# Designing a minibinder for an XRE family transcriptional regulator

The target is an XRE family transcriptional regulator from Actinomycetes.

Target sequence: MSSEKKTQTMKPATAAQKLGILLEAAPEEFQNSAISRTDLAELEENPPAWLVDLRANGPHPKQVVAAKLGVSISGLARGEMTESLTTAEISALLQQPPAWLVTERATQHEVREEQIRVKDRDAERARKAAHVARQAAQIEGKPVKEKPRGKNRR

Starting binder: RRRRFDEDSEDTFELAYLLMGEHTYEYLRRRLGARGARREMFRLINDDRALRRFQRWYVENDWEEED

The predicted pose of the binder on its target:
Amino acid sequence: MSSEKKTQTMKPATAAQKLGILLEAAPEEFQNSAISRTDLAELEENPPAWLVDLRANGPHPKQVVAAKLGVSISGLARGEMTESLTTAEISALLQQPPAWLVTERATQHEVREEQIRVKDRDAERARKAAHVARQAAQIEGKPVKEKPRGKNRR
Amino acid sequence: RRRRFDEDSEDTFELAYLLMGEHTYEYLRRRLGARGARREMFRLINDDRALRRFQRWYVENDWEEED
Repeated sequence: MSSEKKTQTMKPATAAQKLGILLEAAPEEFQNSAISRTDLAELEENPPAWLVDLRANGPHPKQVVAAKLGVSISGLARGEMTESLTTAEISALLQQPPAWLVTERATQHEVREEQIRVKDRDAERARKAAHVARQAAQIEGKPVKEKPRGKNRR
Repeated sequence: RRRRFDEDSEDTFELAYLLMGEHTYEYLRRRLGARGARREMFRLINDDRALRRFQRWYVENDWEEED
């Protein structure tokens, strides 16, 4: 008799992205082995020194570089910033930002403000639609006493 | 001011590949084929909101079962 479940694993590159670290900077053992759910959770709950150091100092993966610079991944692409930067390098860039970075930071600020406004509008519409759908489902599930019958719709 | 990326440019594809990563391309390739994956990456690099949603969903859902 077996009740064993298959173990789920994540590729090292995906796990590194989830952990917010650069795969190439991690220990070789991490780079070369798929990681189970349990082991990934343990890394998150009890980060070893190498993980703490990478998260604090880098070099950082592109999504983290983008977030710390206040730009999007597309902004990095437009500035052709494909390098993995350390925290110190990011700080230096923010102290003396090149023109593309100034432009992209301003653009991202505008995009972020618009996204917040649209998200609030869409959330209100979704709540309204869900409410209407629930009411419609309840009406369909209850007998209709009126004449003529309105349930025969195709 | 704001550059749009050309779908057919090899330079644009390499830039998207470097920024999104091999694991993103492989995921898309398995679902959409090589040409479809290339097209989707061009779409994502030009739509920051869609890209962020995709990446968040991907890292939360890219699990494989092991025998």

All structures and binding effects here are computational predictions, and none was measured in an experiment.

## Design 1: His23Asp + Asp62Ala

In the starting binder, His23 in helix 2 rests on the target's Ala13 and hydrogen-bonds to Gln17, while Asp62 in the C-terminal loop hydrogen-bonds to the target's Thr14. Applied to this binder, His23Asp + Asp62Ala is predicted to benefit binding, and both mutations are carried forward.

Asp23 only grazes Ala13 and Thr14, and Ala62 packs against Met10 and Thr14. A methyl group may suit that partly nonpolar patch better than a carboxylate, though neither mutation can be credited separately.

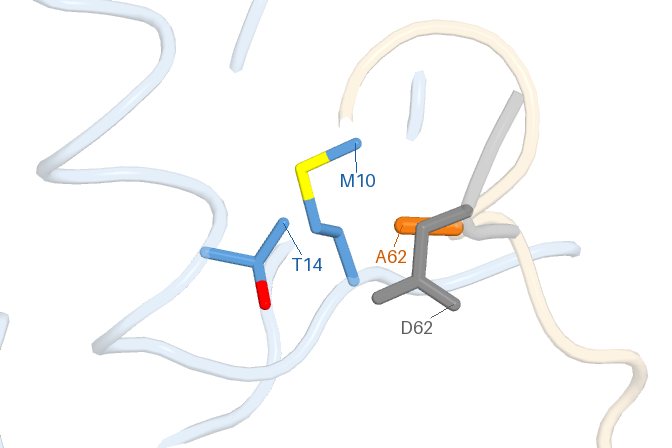
Asp62Ala beside the target's Met10 and Thr14, with the old side chain in gray, the new one in orange and target residues in blue. Here and below, any dashes link polar atoms that lie close in one sampled model; the discussion ignores those that don't recur across predictions.

## Design 2: Tyr58His

The binder's Tyr58, in helix 4, lies against the target's Thr14. With Tyr58His, the binder is predicted to be stronger than the best design so far, so the mutation is kept.

His58 makes only light contact with Thr14, but the binder's Asp23 gains a hydrogen bond to it. The smaller ring may let that polar pair settle into place.

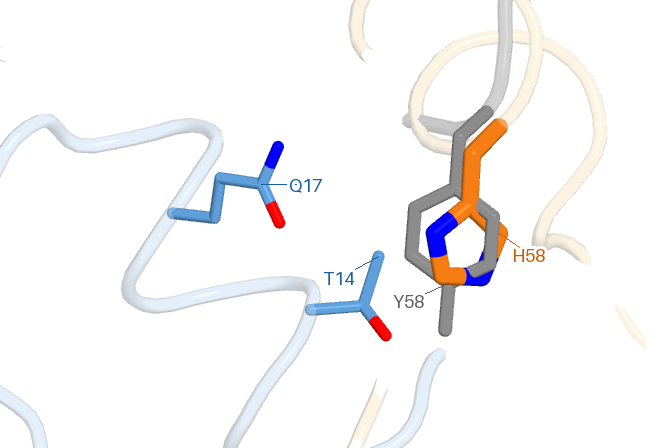
Tyr58His with the target's Thr14 and Gln17.

## Design 3: Trp63Tyr + Glu66Asp

Both positions lie in the binder's C-terminal loop. Trp63 packs among the target's Gln8, Thr9, Met10, Ser36, Arg37 and Leu40, while Glu66 touches Thr9 and forms a backbone hydrogen bond with Thr7. With Trp63Tyr + Glu66Asp, predicted binding gets far worse, and the pair is dropped.

No reliable bound arrangement emerges. Losing the broad indole ring is a plausible cause, but this design cannot separate the mutations.

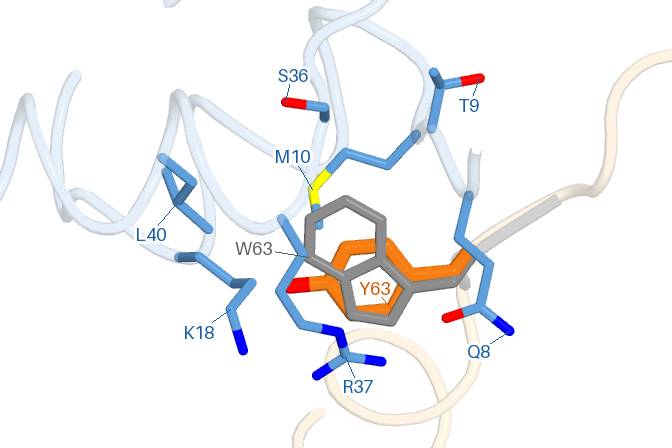
Trp63Tyr with the target's Gln8, Met10, Arg37 and Leu40.

## Design 4: Arg3Tyr + Asp48Leu

Arg3, in the binder's N-terminal loop, brushes the target's Arg78, and Asp48 in helix 4 sits against Ser72. In this model, Arg3Tyr + Asp48Leu appears to leave the binder worse at binding, so neither is kept.

Tyr3 finds no lasting partner. Leu48 contacts Ala66, Ala67, Gly70 and Val71 and makes a backbone hydrogen bond to Gln108, while the binder's Leu18 and Leu19 lose Thr82 and Leu76, respectively. The new packing may come at the expense of helix 1.

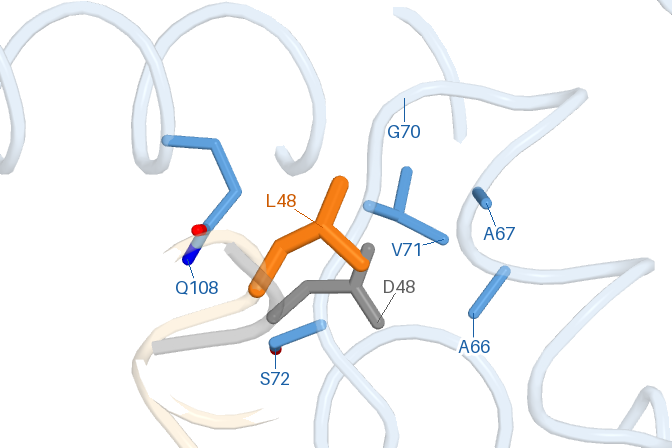
Asp48Leu near the target's Ala66, Ala67, Val71 and Ser72, with the old binder overlaid on the new pose.

## Design 5: Val59Ala + Ala62Asp

The binder's Val59, in helix 4, packs on the target's Gln17 and Lys18, and Ala62 on Met10 and Thr14. The predicted outcome of Val59Ala + Ala62Asp is a large loss of binding, and the pair is discarded.

The model cannot place this binder with confidence. Alanine offers less packing surface, and the restored Asp62 might repel the binder's Asp23, now also beside Thr14.

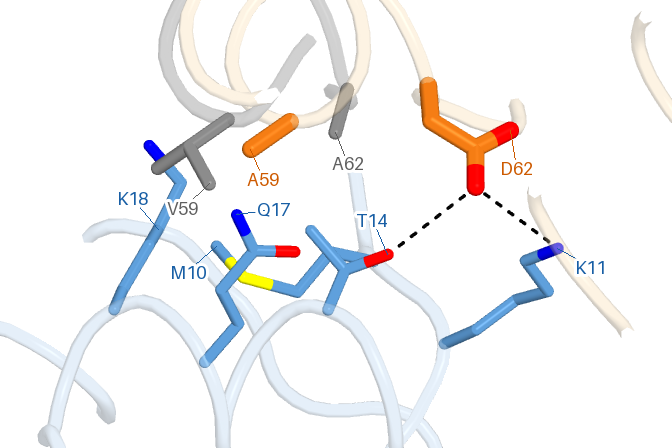
Val59Ala + Ala62Asp with the target's Met10, Thr14, Gln17 and Lys18.

## Design 6: Leu19Phe + Glu64Ile

Leu19, in the binder's helix 1, nestles among the target's Lys62, Ile73, Leu76, Ala77 and Thr82. Glu64, in the C-terminal loop, pairs its backbone with that of Thr9. Leu19Phe + Glu64Ile is predicted to be detrimental to binding and is not retained.

Ile64 preserves the backbone bond and touches Lys11. Phe19 loses Thr82, and the binder's Ile45 loses Ala77, so the rigid ring may fit this site less well than leucine.

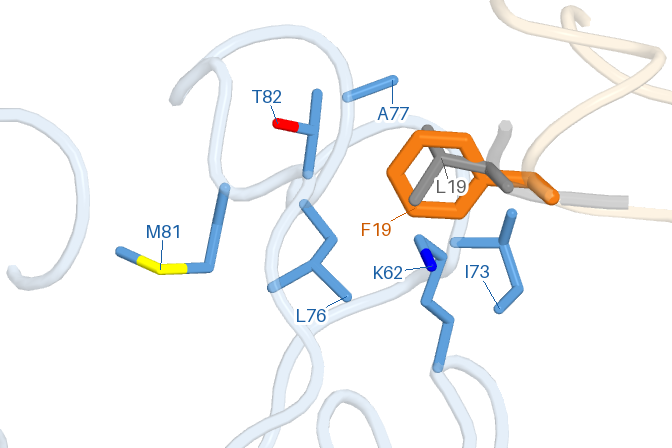
Leu19Phe with the target's Lys62, Ile73, Leu76, Ala77 and Thr82.

## Design 7: Val59Leu + Ala62Asp

The binder's Val59 again starts against the target's Gln17 and Lys18, and Ala62 against Met10 and Thr14. A binder with Val59Leu + Ala62Asp is predicted to be far weaker than the best design so far and is set aside.

Its placement is uncertain, as in design 5. Suspicion falls on the shared Asp62, although position 59 may simply tolerate neither a smaller nor a larger side chain.

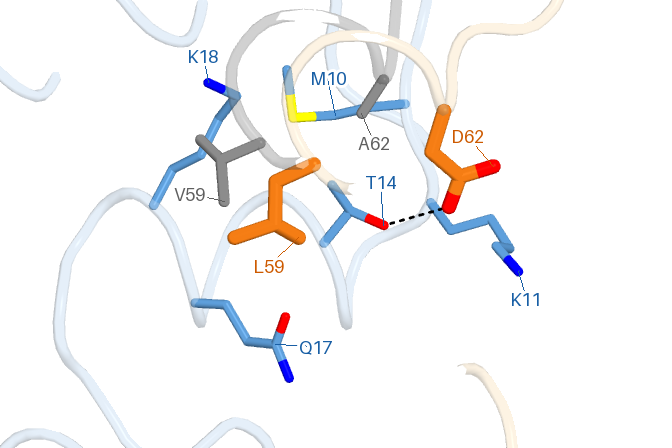
Val59Leu + Ala62Asp with the target's Met10, Thr14, Gln17 and Lys18.

## Design 8: Leu19Ala

The binder's Leu19 occupies the largely hydrophobic site around the target's Ile73, Leu76 and Ala77. When it comes to Leu19Ala, predicted binding gets much worse, so leucine stays.

Ala19 scarcely reaches Ile73, and the binder shifts on the target. This single mutation suggests that Leu19 is an anchor whose space a methyl group cannot fill.

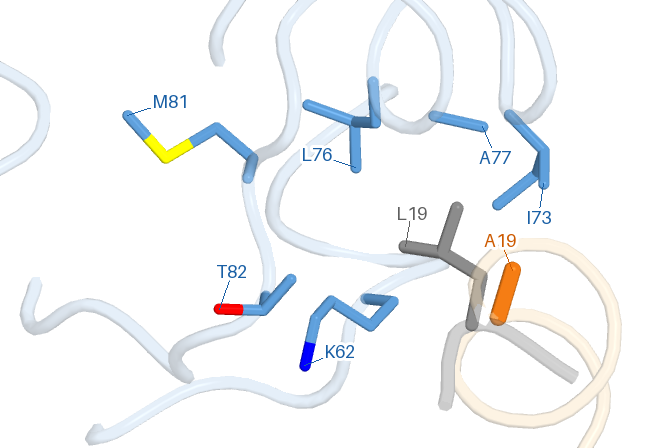
Leu19Ala with the target's Ile73, Leu76, Ala77 and Thr82.

## Design 9: Leu18Gln + Val59Glu

Leu18, in the binder's helix 1, leans on the target's Thr82, and Val59 on Gln17 and Lys18. In this model, Leu18Gln + Val59Glu appears to weaken binding, and both are left behind.

Gln18 hydrogen-bonds to Thr82, and Glu59 to Gln17 while still touching Lys18. Polar groups must shed water to form such bonds, which may cost more than the bonds return.

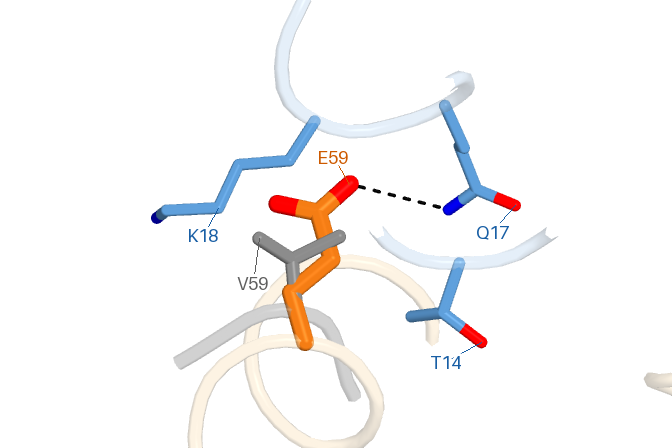
Val59Glu with the target's Thr14, Gln17 and Lys18.

## Design 10: Glu66Asp

The binder's Glu66 touches the target's Thr9 and shares a backbone hydrogen bond with Thr7. The predicted outcome of Glu66Asp is no real change in binding, and the best design so far stands.

Asp66 loses the packing on Thr9 but keeps the backbone bond and the charge, so side-chain length seems to matter little here. That points to Trp63Tyr as the likelier problem in design 3.

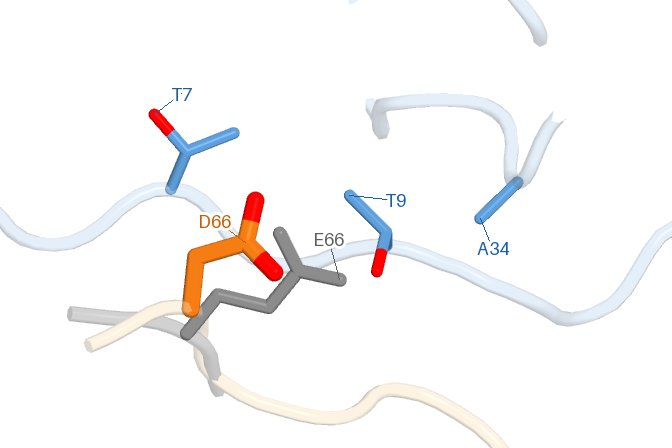
Glu66Asp with the target's Thr7 and Thr9.

## Design 11: Leu15Glu + Glu66Asp

Leu15, in the binder's helix 1, packs against the target's Glu80, while Glu66 lies along Thr7 and Thr9. Leu15Glu + Glu66Asp is predicted to be highly detrimental to binding and is dropped.

No dependable pose is found. Because Glu66Asp alone is about neutral, Leu15Glu is the probable cause, perhaps by bringing a negative charge up to Glu80.

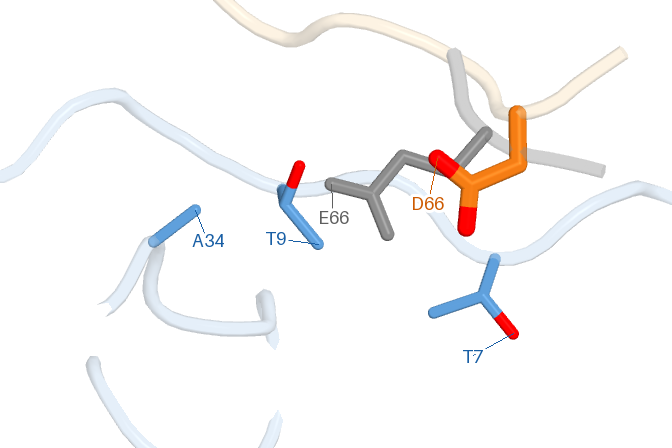
Glu66Asp beside the target's Thr7, Thr9 and Ala34.

## Design 12: Leu51Arg

The binder's Leu51, in helix 4, packs on the target's Ile73. With Leu51Arg, the binder is predicted to be far weaker than the best design so far, so leucine remains.

Arg51 still touches Ile73, but the binder's Leu19 loses Leu76 and Thr82. A long, charged side chain at this hydrophobic spot probably disturbs the neighboring anchor.

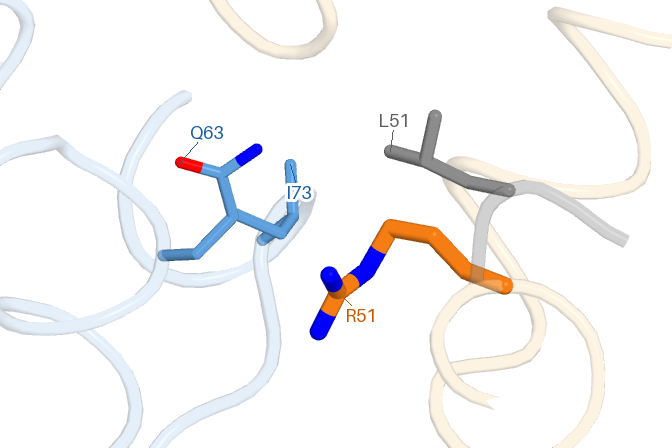
Leu51Arg with the target's Gln63 and Ile73.

## Design 13: Phe42Val + Glu66Asp

Phe42, in the binder's helix 3, has no consistent contact with the target, whereas Glu66 meets Thr7 and Thr9. With Phe42Val + Glu66Asp, predicted binding gets better, and both mutations are carried forward.

Val42 also stays off the target, and Asp66 only skims it. Elsewhere, hydrogen bonds appear from the binder's Arg2 to Gln108, the Arg3 backbone to Arg78, and Asp48 to Ser72. Since Glu66Asp alone changes little, Val42 may act indirectly through the binder's own packing; its contacts offer no explanation.

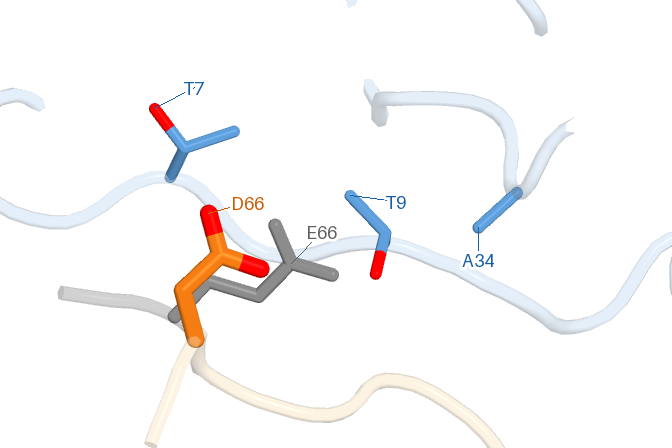
Glu66Asp near the target's Thr7 and Thr9.

## Design 14: Arg1Gln + Trp63Tyr

The binder's N-terminal Arg1 grazes the target's Thr107, and Trp63 spans the site from Gln8 and Met10 to Arg37 and Leu40. In this model, Arg1Gln + Trp63Tyr appears to leave the binder far worse at binding, and neither is kept.

Gln1 makes no stable contact. Tyr63 touches Met10, Lys18 and Arg37 but gives up Gln8, Thr9, Ser36 and Leu40, and the binder's Asp23 loses its bond to Thr14. Tyrosine seems too small to cover the site.

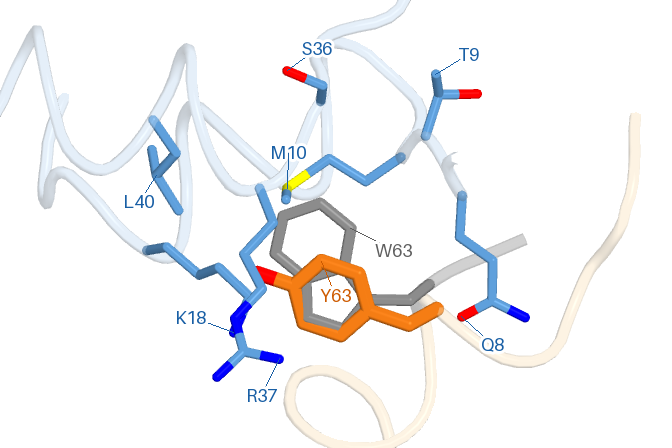
Trp63Tyr with the target's Met10, Lys18, Arg37 and Leu40.

## Design 15: Ala34Glu + Trp63Tyr

Ala34, in the binder's helix 3, makes no regular target contact, while Trp63 is packed among Met10, Arg37, Leu40 and their neighbors. The predicted outcome of Ala34Glu + Trp63Tyr is a large loss of binding, so the pair is discarded.

Glu34 remains away from the target, and Tyr63 holds only Gln8 and Arg37. The binder's Ala62 also loses Met10, suggesting that tryptophan helps seat the surrounding loop.

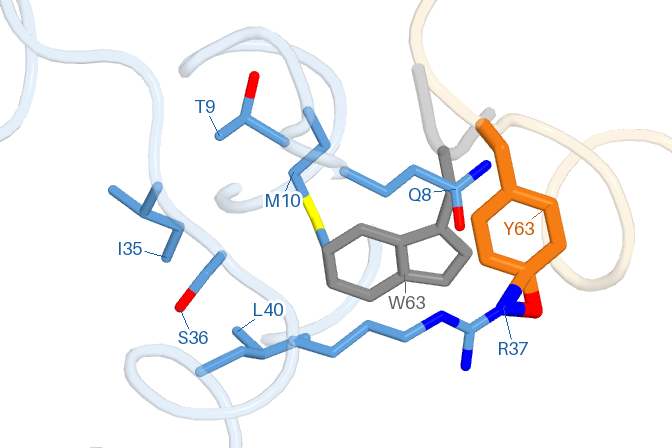
Trp63Tyr with the target's Gln8, Met10, Ser36 and Arg37.

## Design 16: Val59Leu + Trp63Tyr

The binder's Val59 rests on the target's Gln17 and Lys18, close to the site that Trp63 fills around Met10 and Arg37. Val59Leu + Trp63Tyr is predicted to harm binding severely and is not adopted.

Leu59 packs on Gln17 and makes a backbone hydrogen bond to Lys18, while Tyr63 reaches only Met10, Lys18 and Arg37. Trp63Tyr is never tested alone, but it accompanies a large predicted loss with every partner, making it the likely cause.

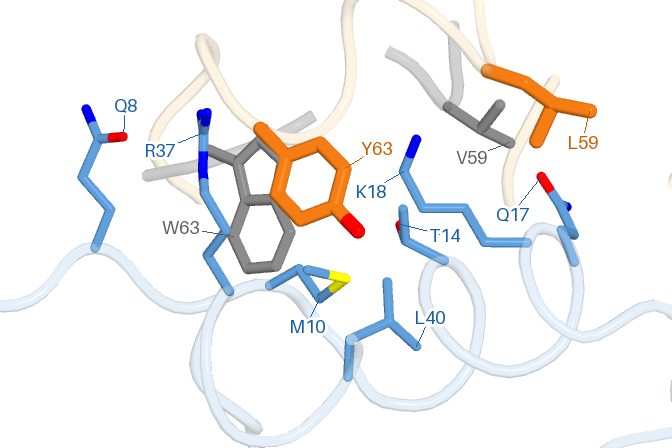
Val59Leu + Trp63Tyr with the target's Met10, Gln17, Lys18 and Arg37.

## The final design

The best overall is design 13, carrying His23Asp + Phe42Val + Tyr58His + Asp62Ala + Glu66Asp. It is predicted to bind far better than the starting binder, with a confidently modelled interface.

Final binder: RRRRFDEDSEDTFELAYLLMGEDTYEYLRRRLGARGARREMVRLINDDRALRRFQRWHVENAWEEDD

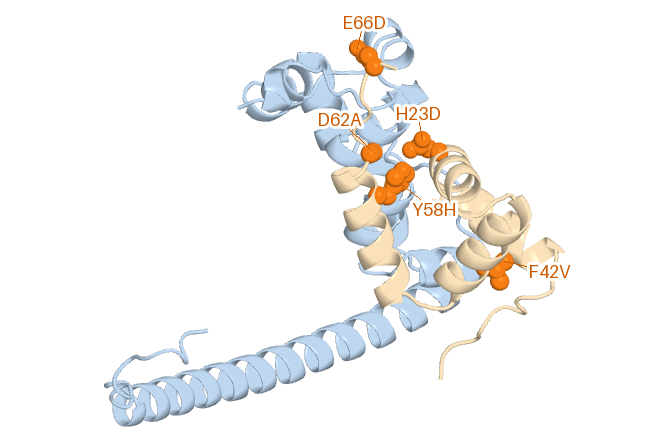
The final complex, with the target in pale blue, the binder in pale orange and side chains that differ from the start as orange spheres.

## What this target wants from a binder

The predictions favor two hydrophobic anchors. The binder's Leu19, supported by Leu51 and Ile45, covers the target's surface around Ile73 and Ala77, and its Trp63 fills the site around Met10, Arg37 and Leu40.

Near the target's Thr14, they favor compact binder side chains: histidine at 58 and, judged only as a pair, aspartate at 23 with alanine at 62. With less certainty, they favor Leu18 against Thr82, Val59 against Gln17 and Lys18, Asp48 bonding to Ser72 and Ser74, and Val42 away from the interface. Position 66 accepts either acidic residue.

The predictions argue against shrinking either anchor, placing arginine at 51 or glutamate at 15, and, more tentatively, enlarging Leu19 or restoring Asp62 alongside Asp23.